# Nanobody substitutions against a Flavobacteriales SH3 domain-containing protein

The target was an SH3 domain-containing protein from Flavobacteriales, possibly one domain of a longer chain. Its site consisted of tryptophan-rich strands bordered by loops carrying glutamates and lysines.

Target sequence: MKIKLLKILEDYKTKYENPMVLNIGEKVKLGQEEKEEKWKGWIWAESATNQGWVPIQILALGEDNKTATILEFYSSKELNVKKGDLVEKIKSLNGWTWVKNLKTGNEGWIPDEIIG

Starting nanobody: DVQLVESGGGLVQPGGSLRLSCAASGRTVSRDAVGWFRQAPGKAREFVVAINYGGTTEDAVSLEGRFTISRDNAKNTVYLQINSLRPEDTAVYYCASIPPGPMTLSTEEEHYDYWGQGTLVTVSS

Predicted starting complex, target first:
Amino acid sequence: MKIKLLKILEDYKTKYENPMVLNIGEKVKLGQEEKEEKWKGWIWAESATNQGWVPIQILALGEDNKTATILEFYSSKELNVKKGDLVEKIKSLNGWTWVKNLKTGNEGWIPDEIIG
Amino acid sequence: DVQLVESGGGLVQPGGSLRLSCAASGRTVSRDAVGWFRQAPGKAREFVVAINYGGTTEDAVSLEGRFTISRDNAKNTVYLQINSLRPEDTAVYYCASIPPGPMTLSTEEEHYDYWGQGTLVTVSS
């Protein structure tokens, strides 16, 4: 199996996170879509316990476009990384990449701007 | 291109109040998190206050609630109300924003993608 390795070009640090966590089948209330912003990939969603931006790719929109059902597990967790770290690319969505740090085993989002 | 422009800085007396504005062009910031930072002479830039799309705010505990953020999406503008000004509040004040993504709010300057050039607030001693 071939691992896709990326090199971190800049430090990226977050101090405190209460990430939004959404499970398959969970229903969310959507924020108002005002323009053609939805192909930029993030839509505001409210779950029973949290709110935040969610990738539109993991949503099945309800009939009125005011609700959605979650199609795959989502966490908004970000990963702390340092310049020169090597990470395994897991998936990329909408300007962000979910990676695994090979040194620590931790996973999370990093912005595409800091990877090679 | 995206540009954030701060205004409303100037010389004020201790105990006074001031409202700073952050106007955006080239991008609508109504969906962004917007934060205010400041840098006093000879000091590192520090977090002041931020607001996200959902209306959640975070402010620096050391500022004792004297700094209030608000936004007017119709004007594409964010405001910083500064009350009970002290000489130590003298600084260049910057607004900054984070576009939609996994992070909805941050107190860390390195998370902000867009920055203004700053406006100077001087509190007489």

All structures and binding outcomes here were computed, and none was measured experimentally.

The starting binder laid its CDR3 across target W42, W44, W53, W96 and W109, with help from R31 in CDR1 and Y53 in CDR2. Each round made substitutions in the best binder so far, called the template. Numbering is sequential along each chain, without an antibody scheme.

## Round 1: P100T + G101P

In CDR3, P100 rested on target W42 and W53, while G101 grazed those rings and W96. By the model, the variant was far less likely to bind. It could not be placed reliably, perhaps because moving the proline distorted the loop.

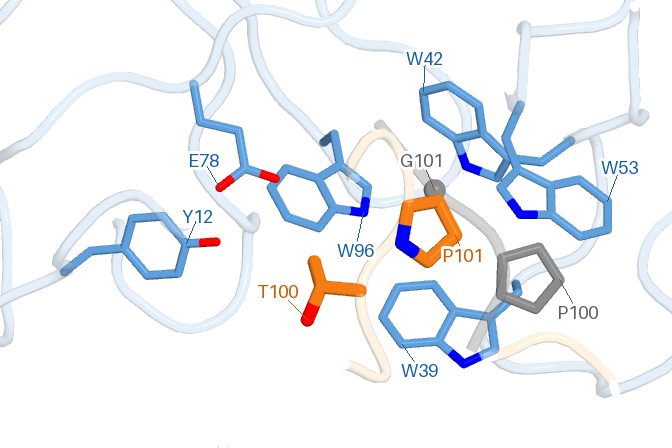
P100T + G101P near target W42, W53 and W96, with old side chains gray, new ones orange and target residues blue. These views use one predicted model apiece and draw its polar contacts as dashes; the text goes by what most predictions agree on, which may be fewer bonds.

## Round 2: P100L + M103K + H111Y

Along CDR3, P100 touched target W42 and W53, M103 touched target E78, and H111 lay against target Y12 and T14, hydrogen-bonding to the K13 backbone. Predicted binding became far less likely. No dependable complex emerged to show which substitution mattered.

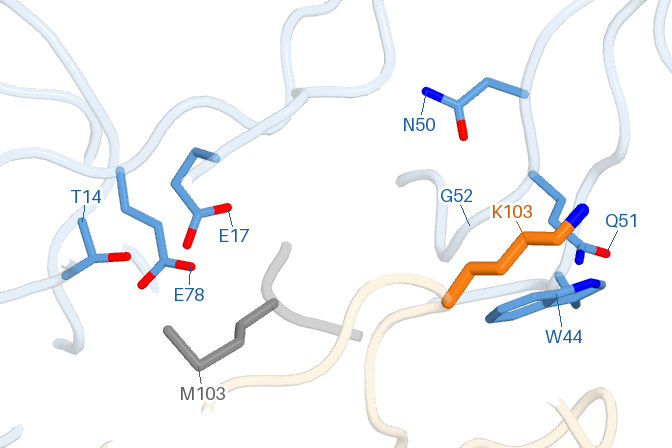
M103K, overlaid on the earlier pose, near target T14, W44 and E78.

## Round 3: R31I + P102L

R31 formed a salt bridge with target E37 and contacted W53 and the W42 backbone. In CDR3, P102 nestled among target W42, S76, W96 and W109. The model rated this pair much less likely to bind and found no convincing arrangement. Lost charge pairing or a poorly fitting leucine could explain that.

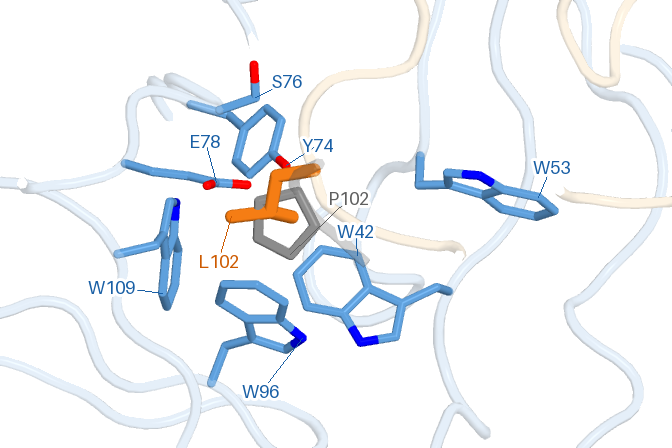
P102L among target W42, S76, W96 and W109.

## Round 4: G54S + E110R

G54 in CDR2 only brushed target W44 and Q51, as E110 in CDR3 did target K13. Binding was far less likely in the model. The nanobody shifted, with S54 against target W44 and R110 skimming target E10 through K13 and E113. These contacts did not explain so large a drop.

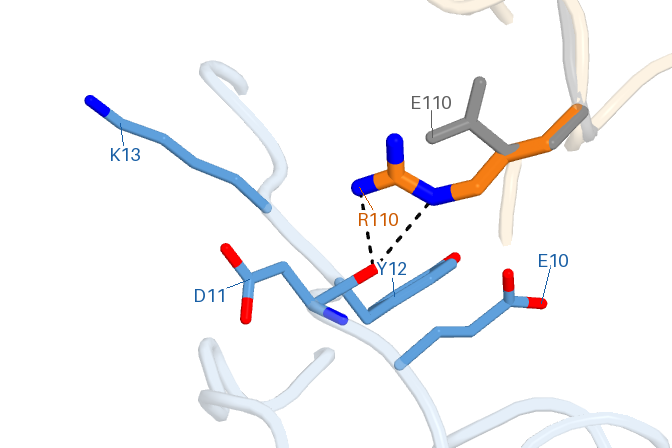
E110R near target E10 through K13, with the old binder overlaid on the new pose.

## Round 5: G54M + H111E

G54 sat lightly beside target W44 and Q51, and H111 engaged target Y12 through T14. This variant was computed to be far less likely to bind, with no reliable placement. Methionine may have crowded CDR2, or glutamate may have replaced the histidine ring poorly.

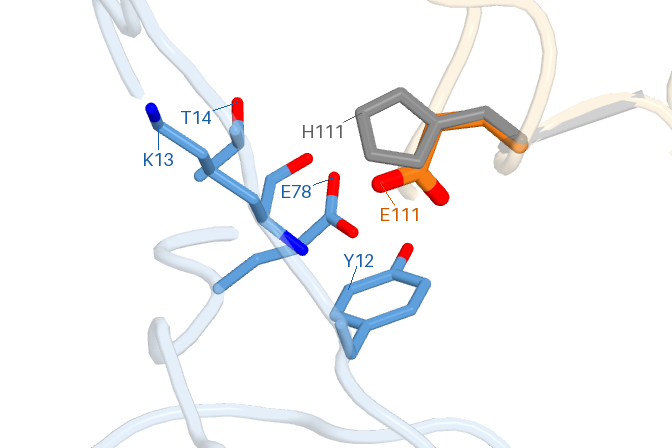
H111E, overlaid on the earlier pose, beside target Y12, K13 and T14.

## Round 6: R31P + P102L

R31 paired with target E37, while P102 occupied the target's W42, W96 and W109 cluster. The predicted chance of binding fell sharply, and the complex was uncertain. Sharing P102L with round 3 made leucine a suspect, but both variants also lost the arginine.

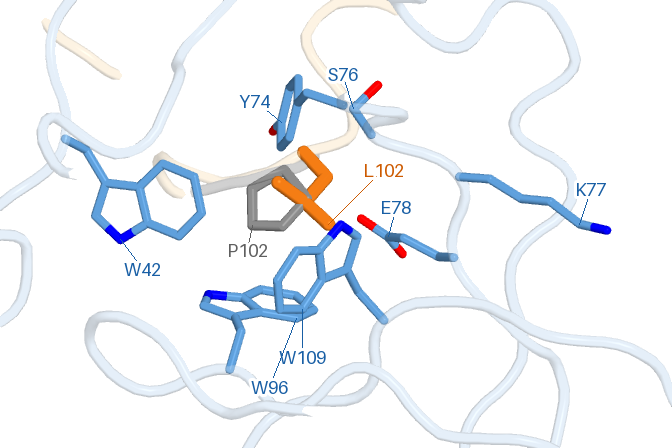
P102L beside target W42, Y74, W96 and W109.

## Round 7: P100I + T104I

P100 lay on target W42 and W53, and T104, also in CDR3, on target W44 and G52. The model judged the variant far less likely to bind. Both isoleucines kept those partners, with I100 adding target K40 and I104 adding target W53. The contacts offered no clear explanation, though loop shape may have suffered.

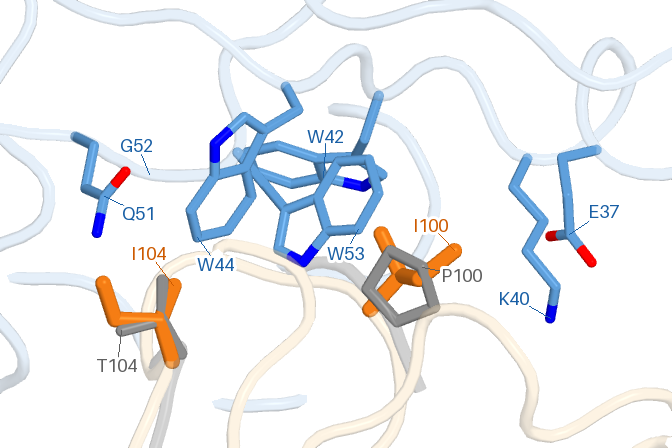
P100I + T104I near target K40, W42, W44 and W53.

## Round 8: Y53F + I98K + T104S

Binder Y53 leaned on target W44 and W53, I98 in CDR3 had no stable contact, and T104 met target W44 and G52. This combination was more likely to bind, by the model, and replaced the starting design as the template.

F53 kept both tryptophans, S104 kept target W44, and K98 had no steady partner. Elsewhere, binder T56 hydrogen-bonded to target Q51, M103 and E108 reached target Y16 and K13 respectively, and binder D113 no longer sat near target E113. A subtle resettling may have helped, but no substitution could be credited alone.

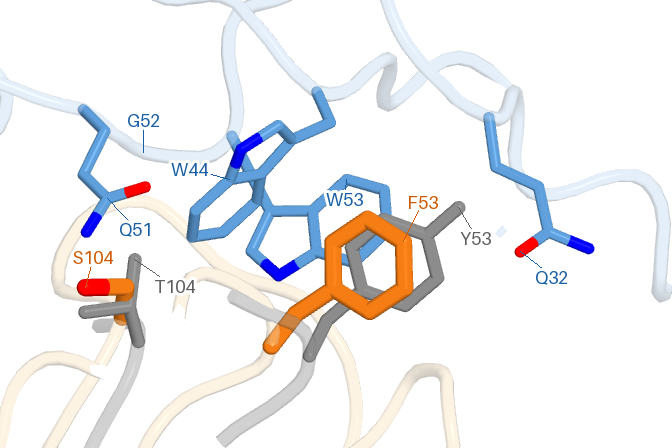
Y53F + T104S near target W44, G52 and W53.

## Round 9: G55D + S104D

G55 in CDR2 had no steady partner, and S104 touched target W44. The prediction made binding less likely. D55 still lacked a partner and D104 stayed on the tryptophan, where shielding a carboxylate from water may have been costly.

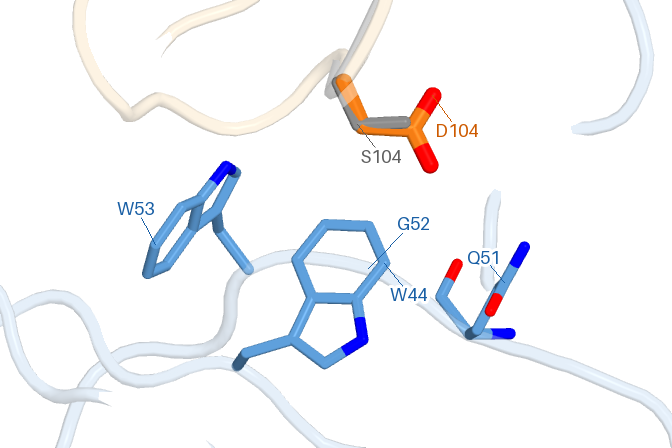
S104D beside target W44, Q51 and W53.

## Round 10: F53L + P99R

F53 contacted target W44 and W53, while P99 in CDR3 made no lasting contact. The variant was about as likely to bind in the model, so the template stayed. L53 kept both tryptophans, and R99 met target W39 and formed a salt bridge with target E113. Possibly offsetting this, binder T56 lost its hydrogen bond and binder D32 approached the like-charged target E34.

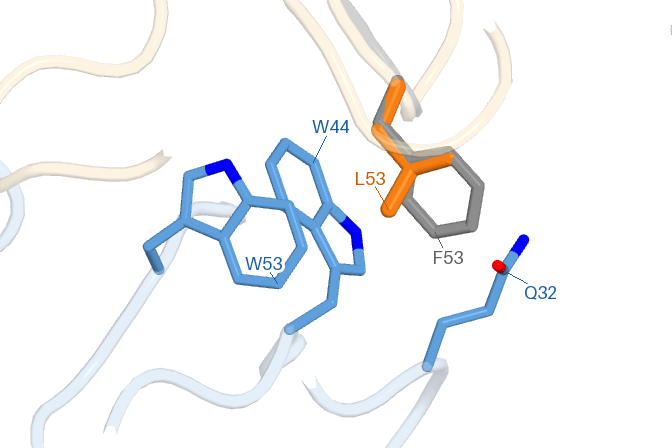
F53L near target Q32, W44 and W53.

## Round 11: E108L + D113K

In CDR3, E108 lay against target K13, and D113 had no steady contact. The model found this pair more likely to bind, and both were carried forward. L108 covered target K13 and T14, binder R31 and F53 reached target E33, and K113 had no fixed partner. Leucine may have suited the nonpolar parts of its neighbors, and lysine the site's acidic surroundings.

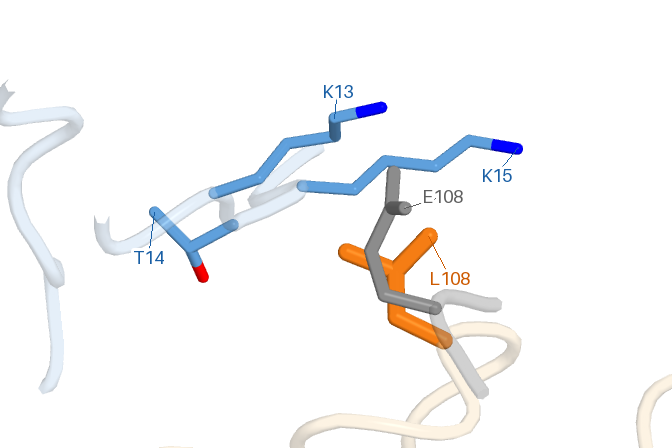
E108L beside target K13, T14 and K15.

## Round 12: F53Y + M103S

F53 touched target E33, W44 and W53. M103 touched target Y16 and E78, its backbone hydrogen-bonding to the latter. Binding became more likely by the model, making this the template.

Y53 kept the tryptophans and hydrogen-bonded to the target Q32 backbone, while S103 kept the backbone bond to target E78 and added a side-chain one. Binder R27 gained salt bridges to target E34 and E36, and R31 traded bonds to target E33 and W42 for one to Q32. The new hydroxyls plausibly helped by finding polar partners.

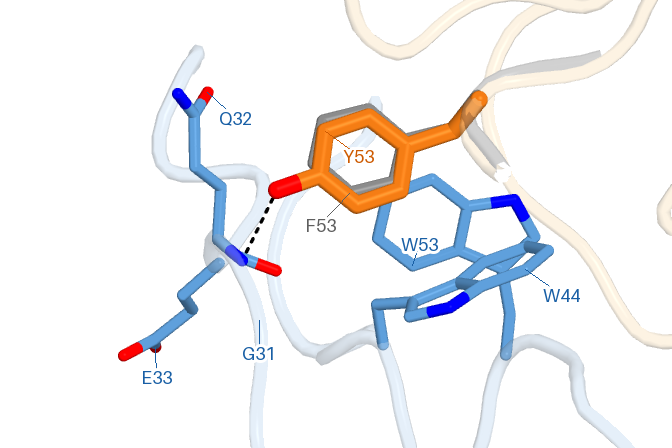
F53Y near target Q32, E33, W44 and W53.

## Round 13: Y53F + H111L

Y53 hydrogen-bonded to the target Q32 backbone, and H111 to target Y12 and the K13 backbone. The result was far less likely to bind, according to the model. Those bonds vanished and the binder shifted, leaving F53 on target W44 and G52, and L111 on target Y12, P111 and E113. The polar contacts may have set its orientation.

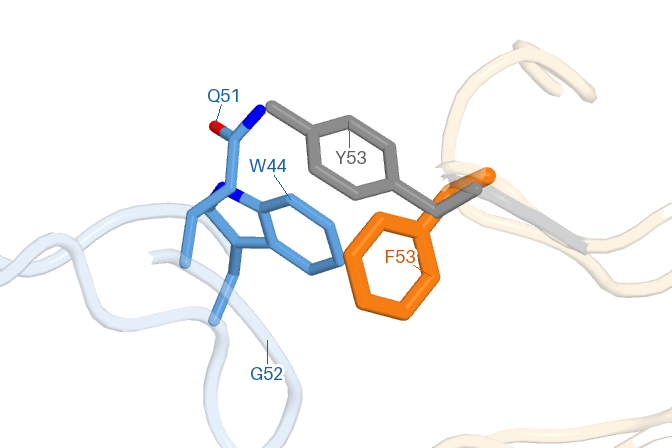
Y53F near target W44, Q51 and G52, with the old binder overlaid on the new pose.

## Round 14: P102T + L108A + Y114G

P102 sat in the tryptophan cluster, L108 covered target K13 and T14, and Y114 in CDR3 lay against and hydrogen-bonded to target W39. Modelled binding was much less likely. T102 stayed in the cluster and hydrogen-bonded to target E78, but A108 touched only target K15, G114 lost contact, and binder R27 lost its salt bridges. The losses probably outweighed the new bond.

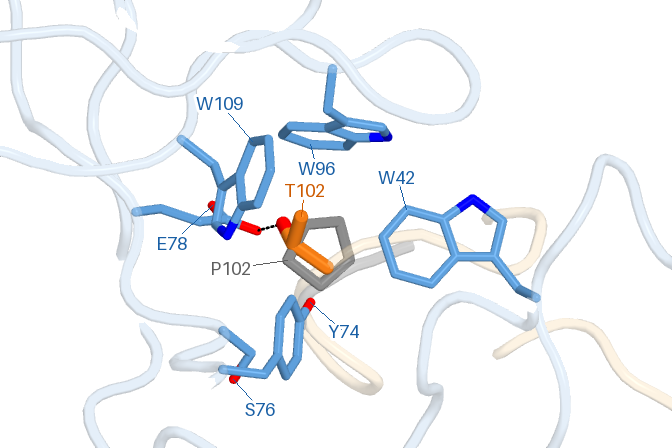
P102T among target W42, E78, W96 and W109.

## Round 15: Y53F + P100A

Y53 engaged target Q32, W44 and W53, and P100 met target E34, W42 and W53. The model considered this variant less likely to bind. A100 kept its partners, whereas F53 lost the backbone hydrogen bond and target W53. The hydroxyl may have mattered in this template, though phenylalanine had served in round 8 and alanine could also have loosened CDR3.

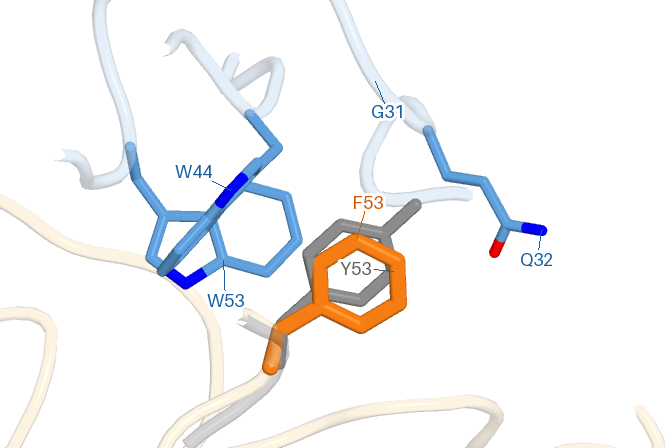
Y53F beside target Q32, W44 and W53.

## Round 16: P99R + L105G + Y114G

P99 and Y114 both rested on target W39, while L105 in CDR3 had no steady contact. The computed likelihood of binding dropped steeply. R99 again reached target W39 and E113, and the G105 backbone bonded to target T14, but G114 lost contact and the nanobody moved. Since P99R had been tolerated in round 10, the glycines seemed the likelier cause.

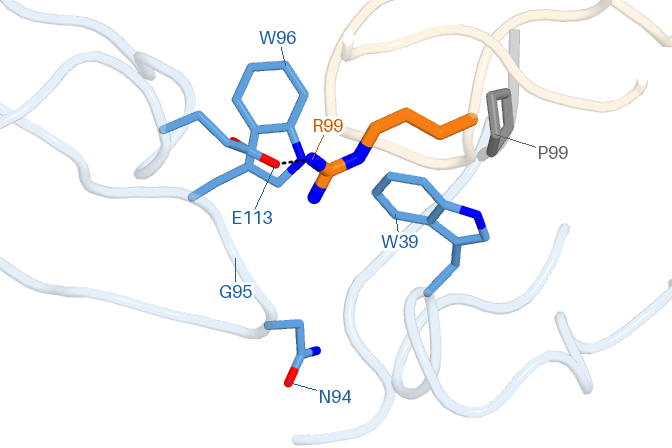
P99R near target W39, W96 and E113.

## Round 17: P102A + L105F + L108Y

P102 touched target S76, E78 and the tryptophan cluster, L105 lacked a partner, and L108 covered target K13 and T14. By the model, binding was far less likely. A102 kept only the tryptophans, F105 found no partner, and Y108 kept leucine's contacts. Binder S103 and H111 also lost hydrogen bonds, suggesting a less well seated CDR3.

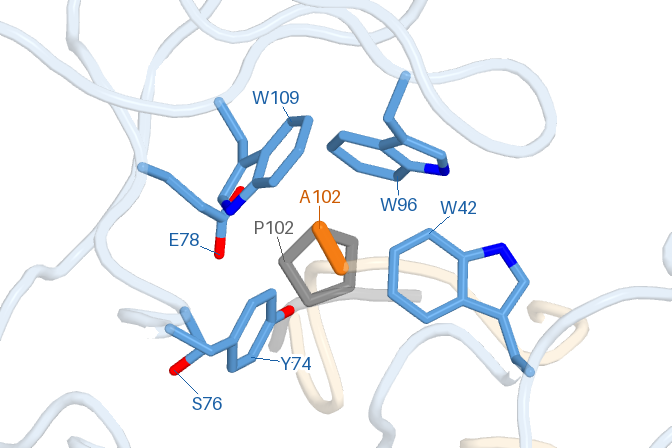
P102A among target W42, S76, E78, W96 and W109.

## Round 18: R27Y + P100F

R27 in CDR1 paired with target E34 and E36, and P100 lay on target E34, W42 and W53. This pair came out far less likely to bind in the prediction. Y27 had no stable contact, although F100 spanned target W39, W42, W53 and W96. Extra aromatic contact apparently could not offset lost salt bridges or altered loop shape.

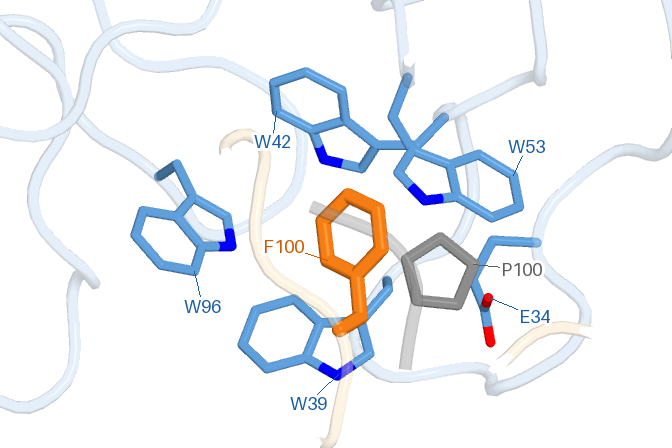
P100F among target W39, W42, W53 and W96.

## What this target wants from a binder

The best design came from round 12 and was far more likely to bind than the start, by the model. It carried I98K + M103S + T104S + E108L + D113K, with position 53 back to tyrosine.

Final nanobody: DVQLVESGGGLVQPGGSLRLSCAASGRTVSRDAVGWFRQAPGKAREFVVAINYGGTTEDAVSLEGRFTISRDNAKNTVYLQINSLRPEDTAVYYCASKPPGPSSLSTLEEHYKYWGQGTLVTVSS

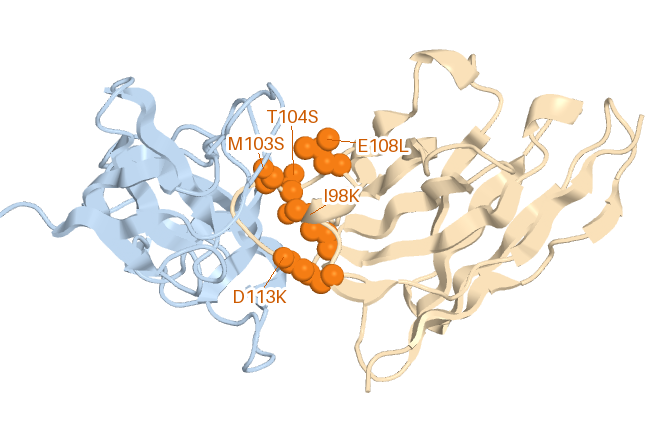
The final complex, with the target pale blue, the binder pale orange and side chains differing from the start as orange spheres.

The predictions favored compact, rigid prolines at binder positions 100 and 102 against the target's tryptophans. Around them, they favored hydrogen-bonding side chains: Y53 for the target Q32 backbone, S103 for target E78, H111 for target Y12 and K13, and Y114 for target W39. A small, neutral S104 suited target W44, and L108 suited target K13 and T14. Positive charges matched the acidic rim, where R27 and R31 paired with target E34, R27 also with target E36, and K113 with target E113.

The predictions disfavored every variant that replaced binder P100, P102 or H111, along with those that removed either CDR1 arginine, enlarged G54, put aspartates at 55 and 104, or cut Y114 to glycine. Because substitutions always came in groups, these single-position preferences remain inferences.